Client: The target is a putative endonuclease from Flavobacteriaceae: MHFLYIIYSAKADKYYTGESNDVPARIKLHNSHRFLKAFTKAASDWKIKLIFKCENKTDAVFLERYIKRMKSRKFIQKIIERPDILEEILSTR

My starting nanobody, numbered sequentially along the chain, is: DVQLVESGGGLVQPGGSLRLSCAASGFTTNNYVMGWFRQAPGKEREFIGAIFWSDGTTYYAVSEKGRFTISRDNSKNTLYLQMNSLRPEDTAVYYCAARRGRSGRIIPEGYPYWGQGTLVTVSS

Predicted structure:
């Protein structure tokens, strides 16, 4: 069982997209800066904006890569507003 | 019709424990998310945590520090909130909320279905 997640830092005014089998634990690691090379170490106030349950890790990784390739803040905001976009992306793969 | 009914609220002393229940009806599949919010006097509704009904996976507000535990009894279609080490600042109306699909949210606007609320008062 795997999840796609989107988090936001108000301090950094940035979004981050990831995948995990345990999203709460992963966010605690981001906020404690345990990932030495992670983009998210720029802030410690990361909050969940969206958690999307995937059938498997392959789907979660696909969505993560898809969103990261877009490099679009507007696209991330659109997903948060209308999460069914994620199901549409998976169905057209 | 989806209906959510909270119960188990009441008066409890600081340091005490309380378990809230939310009976759900009207869902035709297990593909939904249920969660708990609370609203203290003069404040906005605050997310506590939620559960994906299909497999029982939980997630909590980042500010939650482990005093509250969300669980479910699938056979009774009932969501629970176990609250331990209660403090006066936990005094609030506690709401059960739900949404269809497999997306978890943390804001009240992400949940179309709500119960009536149950009052929890923590006072000596």
């Amino acid at each position: 069982m795997h999840f796609l997640y989107i988090i936001y830092s108000a301090k950094a005014d940035k979004y981050y997209t990831g995948e995990s089998n345990d999203v709460p634990a992963r966010i605690k690691l981001h906020n404690s800066h345990r990932f030495l090379k992670a983009f998210t170490k720029a802030a410690s106030d990361w909050k969940i904006k969206l958690i999307f349950k995937c059938e498997n890790k392959t789907d979660a990784v696909f969505l993560e890569r898809y969103i990261k390739r877009m490099k679009s803040r507007k696209f991330i905001q659109k997903i948060i507003e209308r999460p069914d976009i994620l199901e549409e992306i998976l169905s057209t793969r | 019709d989806v209906q959510l009914v909270e119960s188990g609220g009441g008066l409890v002393q600081p340091g005490g424990s309380l378990r809230l229940s939310c009976a759900a009806s009207g869902f035709t599949t297990n593909n939904y998310v249920m969660g708990w919010f609370r609203q203290a006097p003069g404040k906005e509704r605050e997310f506590i945590g939620a559960i994906f009904w299909s497999d029982g996976t939980t997630y909590y507000a980042v500010s939650e520090k482990g005093r509250f535990t969300i669980s479910r009894d699938n056979s009774k279609n009932t969501l629970y909130l176990q609250m331990n080490s209660l403090r006066p600042e936990d005094t609030a109306v506690y709401y059960c909320a739900a949404r269809r699909g497999r997306s978890g949210r943390i804001i009240p606007e992400g949940y179309p279905y709500w119960g009536q609320g149950t009052l929890v008062t923590v006072s000596s």

Consultant: All the structures and binding changes here are predicted, not measured.

Client: Before I put Ser103Arg on the order sheet, does it hurt binding?

Consultant: Yes, predicted binding suffers. A small hydroxyl side chain in the binder's CDR3 becomes long and positively charged. Neither version can be placed reliably on the target, so contacts cannot explain the loss. The start remains the running best.

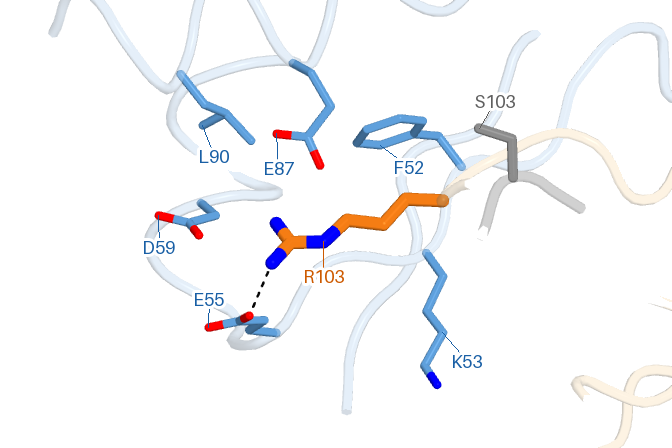
Ser103Arg, with the old binder laid onto the new pose, showing the old side chain in gray, the new in orange, and target residues including Phe52, Glu55 and Glu87 in blue. Only one of the repeated predictions is pictured each time, with dashes for its possible hydrogen bonds; the discussion ignores those that don't recur across predictions.

Client: Does Phe52Leu, in CDR2, make the binder stick better?

Consultant: No, it is predicted to bind worse. Leucine is still hydrophobic but lacks the flat aromatic ring. That surface may matter, though the mutant's pose is too uncertain to tell.

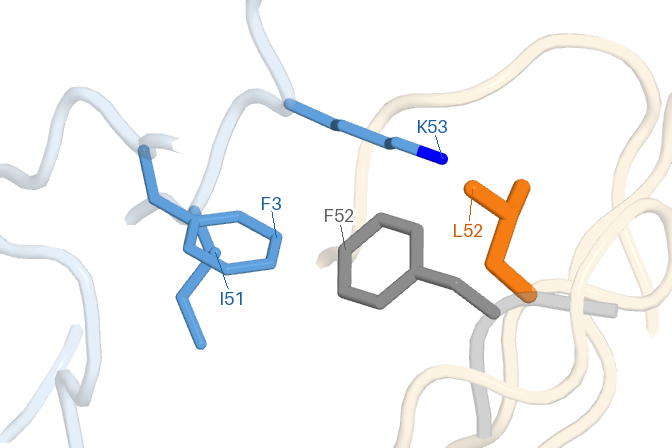
Binder mutation Phe52Leu, with target Phe3, Ile51 and Lys53.

Client: Is binding lost with Tyr59Phe?

Consultant: No, it is expected to be preserved. This mutant does settle into a pose, with its CDR2 Phe59 against Ile51 on a target strand. The hydroxyl seems dispensable, but removing it brings no clear gain, so Tyr59 stays.

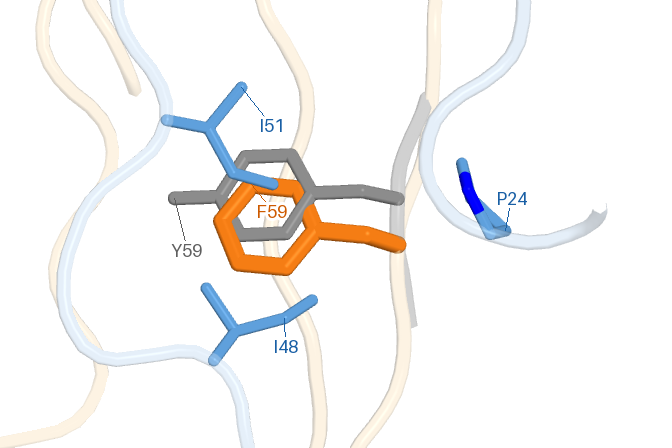
Tyr59Phe, with target Pro24, Ile48 and Ile51.

Client: Arg102Tyr: good idea or bad idea?

Consultant: Bad idea; computed binding drops. CDR3 trades a flexible, positive side chain for a neutral ring. With no dependable pose before or after, I cannot tie the drop to a contact.

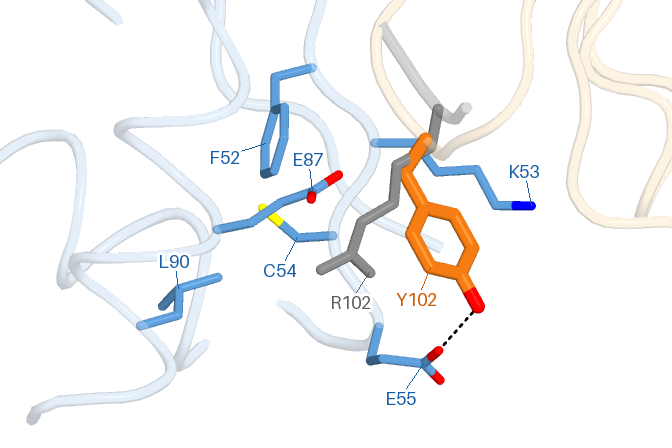
Arg102Tyr, with target residues including Phe52, Lys53, Glu55 and Glu87.

Client: If Ile106Arg were adopted, would it be worth keeping?

Consultant: No, modelled binding declines. This CDR3 position may prefer a hydrophobic side chain to a charged one, but both placements are uncertain. The start is still the running best.

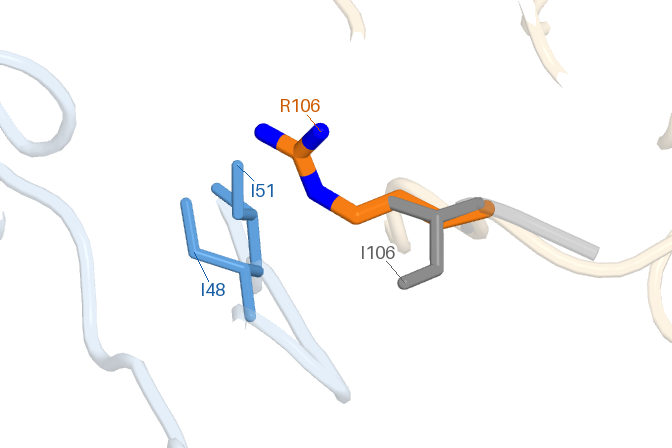
Ile106Arg, with target Ile48 and Ile51.

Client: I only have budget for mutants that improve binding. Does Arg105Leu qualify?

Consultant: It qualifies; predicted binding goes up. Where the start has no reliable pose, this mutant rests CDR3 Leu105 against the target's Leu50, on a strand, and Pro83, in a helix. Both are nonpolar, so they probably suit leucine better than charged arginine. This becomes the running best.

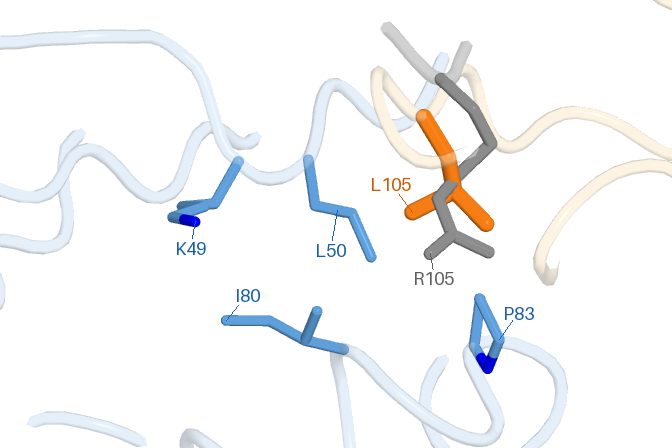
Arg105Leu, with target Lys49, Leu50, Ile80 and Pro83.

Client: Before I order Phe52Gly on that background, does it hurt binding?

Consultant: Yes, predicted binding suffers badly. In the running best, the binder's Phe52 lies against target Phe3, Ile51 and Lys53. Glycine removes the whole side chain, and the pose becomes uncertain again, which suggests that the ring anchors CDR2 on these strands.

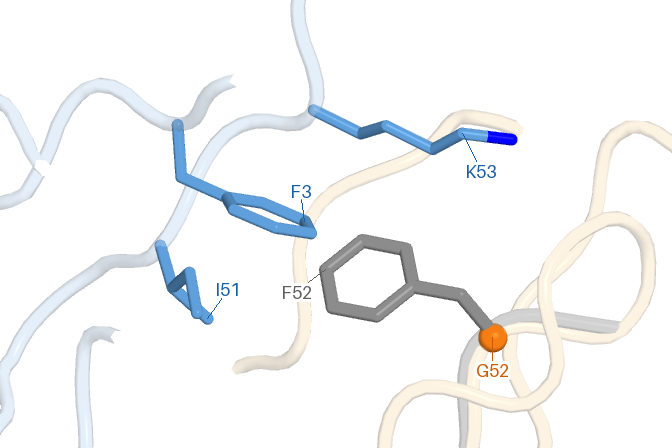
Binder mutation Phe52Gly, laid onto the earlier design's pose, with target Phe3, Ile51 and Lys53.

Client: Does Ser103Ala make the binder stick better?

Consultant: Yes, it improves computed binding. Serine and alanine both touch target Pro83, so no new contact accounts for the gain. A methyl group may sit more comfortably than a hydroxyl against the proline ring. Ala103 joins Leu105 in the running best.

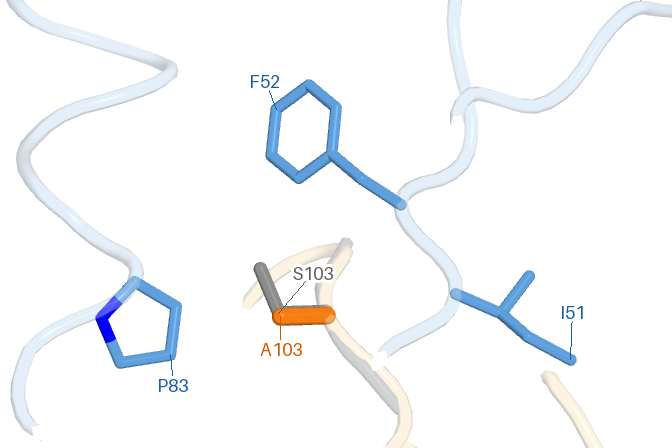
Ser103Ala, with target Ile51, Phe52 and Pro83.

Client: Is binding lost with Asp55Tyr?

Consultant: Yes, it is predicted to decline. Asp55 in CDR2 only grazes target Met1 and Lys53, whereas tyrosine presses against both. The added contact does not pay, perhaps because it costs a negative charge near the lysine. Asp55 stays.

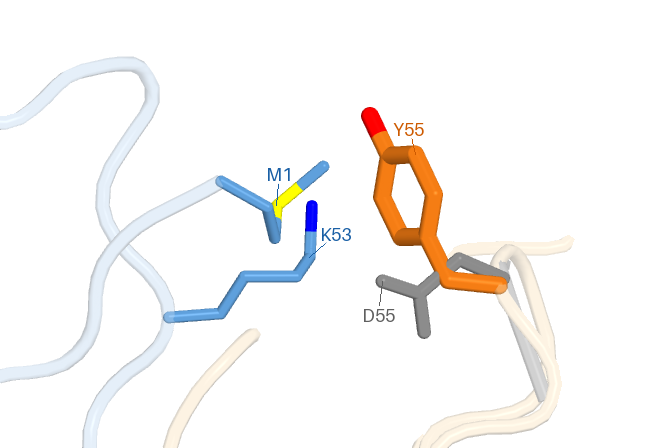
Asp55Tyr, with target Met1 and Lys53.

Client: Ala103Glu: good or bad for binding?

Consultant: Bad; modelled binding drops sharply. Glutamate keeps the contact with target Pro83 and reaches the target's own Phe52, but it also brings a negative charge close to target Glu87. Repulsion is a likely cause, and Ala103 stays.

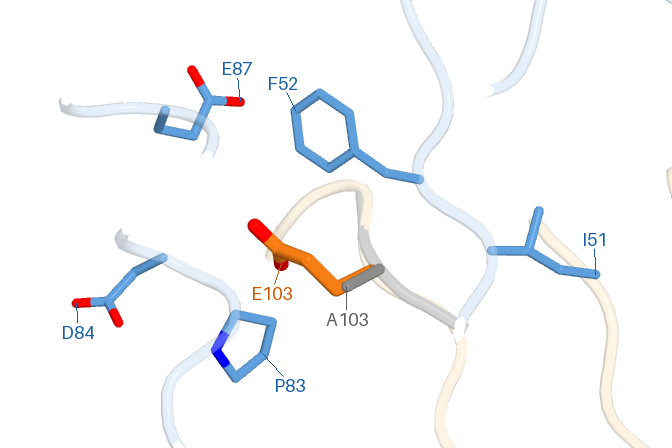
Ala103Glu, with target residues including Phe52, Pro83, Asp84 and Glu87.

Client: Would Arg102Glu be worth keeping?

Consultant: No, predicted binding declines with it. Arg102 lies along target Phe52 and Lys53, hydrogen-bonds to the Lys53 backbone and forms a salt bridge with target Glu87. Glutamate keeps the backbone-to-backbone bond and the packing with Lys53, but loses the rest. Binder Asp55 now leans on Lys53, without making up the difference. Arginine's reach and positive charge both appear useful, so it stays.

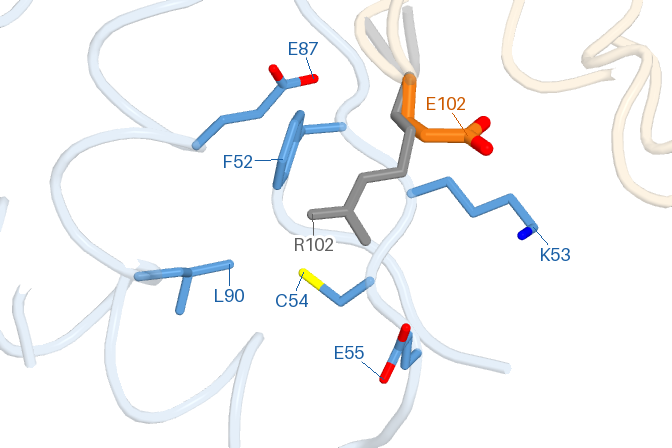
Arg102Glu, with target residues including Phe52, Lys53, Glu55 and Glu87.

Client: My budget covers only improvements. Does Gly104Ile qualify?

Consultant: It does; computed binding rises. Both residues make the same backbone hydrogen bond from CDR3 to target Ile51, and binder Thr57 loses its contact with target Phe3, so the contacts do not explain the gain. One possibility is that isoleucine, being beta-branched, favors the extended backbone needed to pair with a strand. Ile104 is carried into the running best.

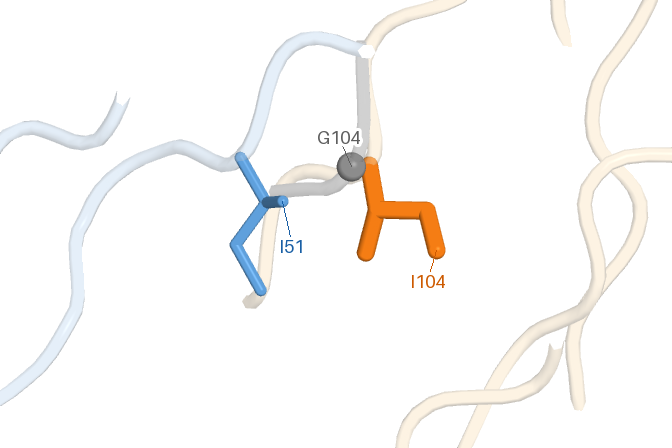
Gly104Ile, with target Ile51.

Client: Before Ile104Glu goes on the order sheet, does it hurt binding?

Consultant: Yes, the predicted loss is large. The backbone bond to target Ile51 survives, and glutamate even adds packing against that residue. Holding a charge against a hydrophobic side chain, with no partner to offset it, is probably costly. Ile104 stays.

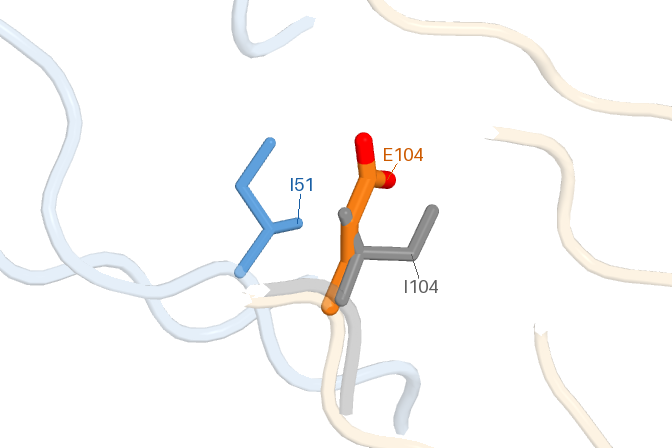
Ile104Glu, with target Ile51.

Client: Does Leu105Phe give the binder a better grip?

Consultant: No, it makes modelled binding worse. The ring keeps leucine's contacts with target Leu50 and Pro83 and adds Ile80, while binder Thr57 picks up target Met1. However, binder Arg102 loses its salt bridge to target Glu87. The extra bulk may shift the loop enough to disturb that pairing, so Leu105 stays.

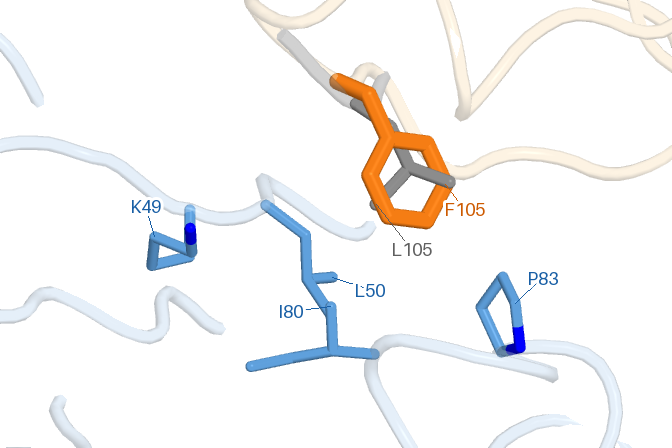
Leu105Phe, with target Lys49, Leu50, Ile80 and Pro83.

Client: Is binding lost with Ile107Asp?

Consultant: No, the prediction is a gain. Ile107 in CDR3 has no lasting contact with the target, whereas aspartate forms a salt bridge with target Lys49. Next door, binder Ile106 gains a backbone hydrogen bond with that same lysine. The charge pair plausibly fastens this end of the loop to the strand. Asp107 enters the running best.

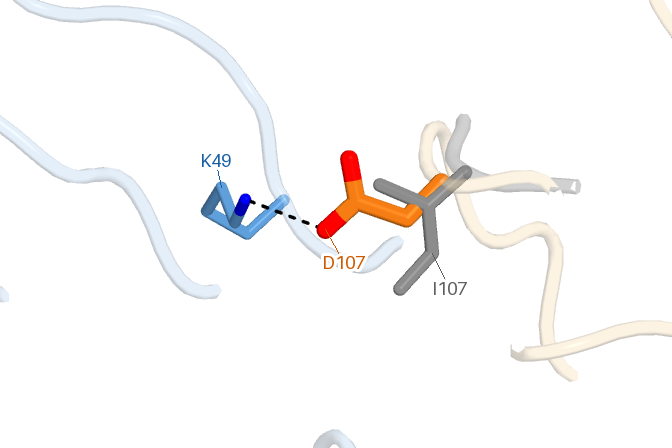
Ile107Asp, with target Lys49.

Client: Ala103Ser, putting the serine back: good idea or bad?

Consultant: Neither, really; predicted binding holds steady. Either residue sits against target Pro83. Alanine's earlier advantage does not show on this background, so being small and uncharged may matter more than lacking the hydroxyl. The running best keeps Ala103.

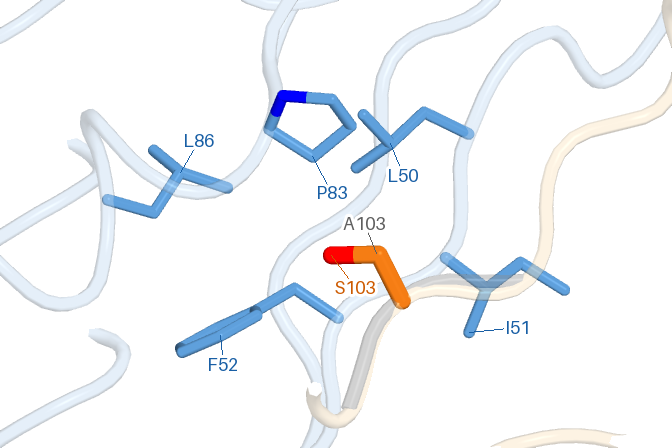
Ala103Ser, with target residues including Leu50, Phe52 and Pro83.

Client: If Phe52Asn were adopted in the binder, would it be worth keeping?

Consultant: No, computed binding falls steeply. The ring covers target Phe3, Ile51 and Lys53, but the small, polar asparagine only brushes Lys53. Binder Ser54 also loses its hydrogen bond to that lysine, and Arg102 loses its backbone pairing and packing there. New contacts, from binder Thr57 to target Lys53 and from binder Ala103 to target Leu50, do not compensate. The ring seems to hold the surrounding contacts in place, and it stays.

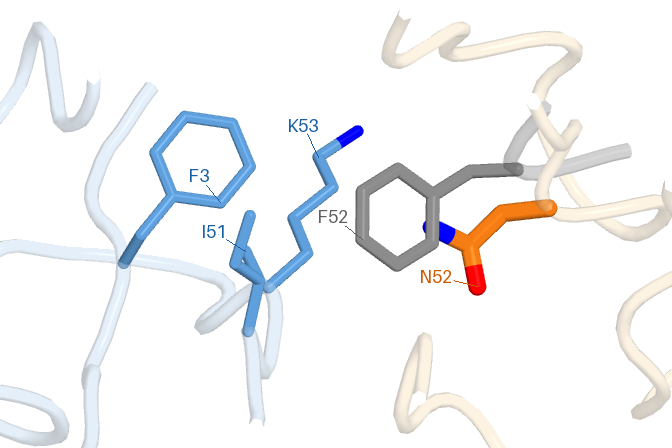
Binder mutation Phe52Asn, with target Phe3, Ile51 and Lys53.

Client: Which design comes out best overall?

Consultant: The one carrying Ser103Ala, Gly104Ile, Arg105Leu and Ile107Asp. It is predicted to bind far better than the start, with a confidently modelled interface. Its sequence is: DVQLVESGGGLVQPGGSLRLSCAASGFTTNNYVMGWFRQAPGKEREFIGAIFWSDGTTYYAVSEKGRFTISRDNSKNTLYLQMNSLRPEDTAVYYCAARRGRAILIDPEGYPYWGQGTLVTVSS

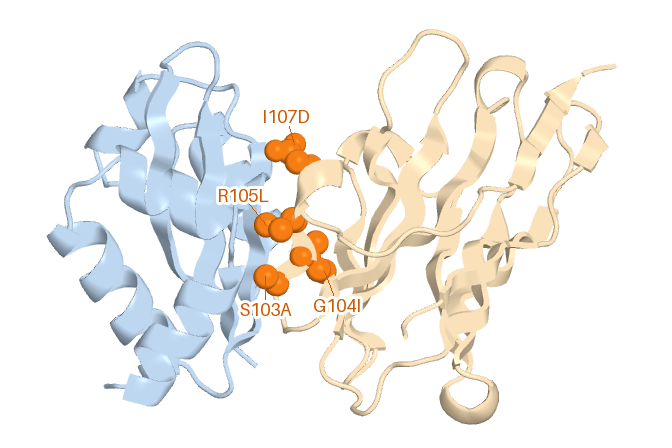
The whole final complex, with the target in pale blue, the binder in pale orange and the side chains that differ from the start as orange spheres.

Client: So what does this target want from a binder?

Consultant: The predictions favor a CDR3 that runs alongside the target's strand, with binder residues 102, 104 and 106 bonding backbone to backbone with target Lys53, Ile51 and Lys49. Complementary charges sit at either end: binder Arg102 pairs with target Glu55 and Glu87, and binder Asp107 with target Lys49. Between them, the binder does best with a small neutral residue at 103, isoleucine at 104 and 106, and leucine at 105 against target Leu50 and Pro83.

In CDR2, they favor phenylalanine at 52 over target Phe3, Ile51 and Lys53, and an aromatic ring at 59, where tyrosine and phenylalanine fare alike on the starting background. Binder Ser54 and Asp55 add a hydrogen bond and a salt bridge to target Lys53.

They argue against shrinking the binder's Phe52, replacing Arg102, or putting charge at 103 through 106. Larger rings at 55 and 105 also lower predicted binding despite touching more of the target, so extra contact alone is a poor guide.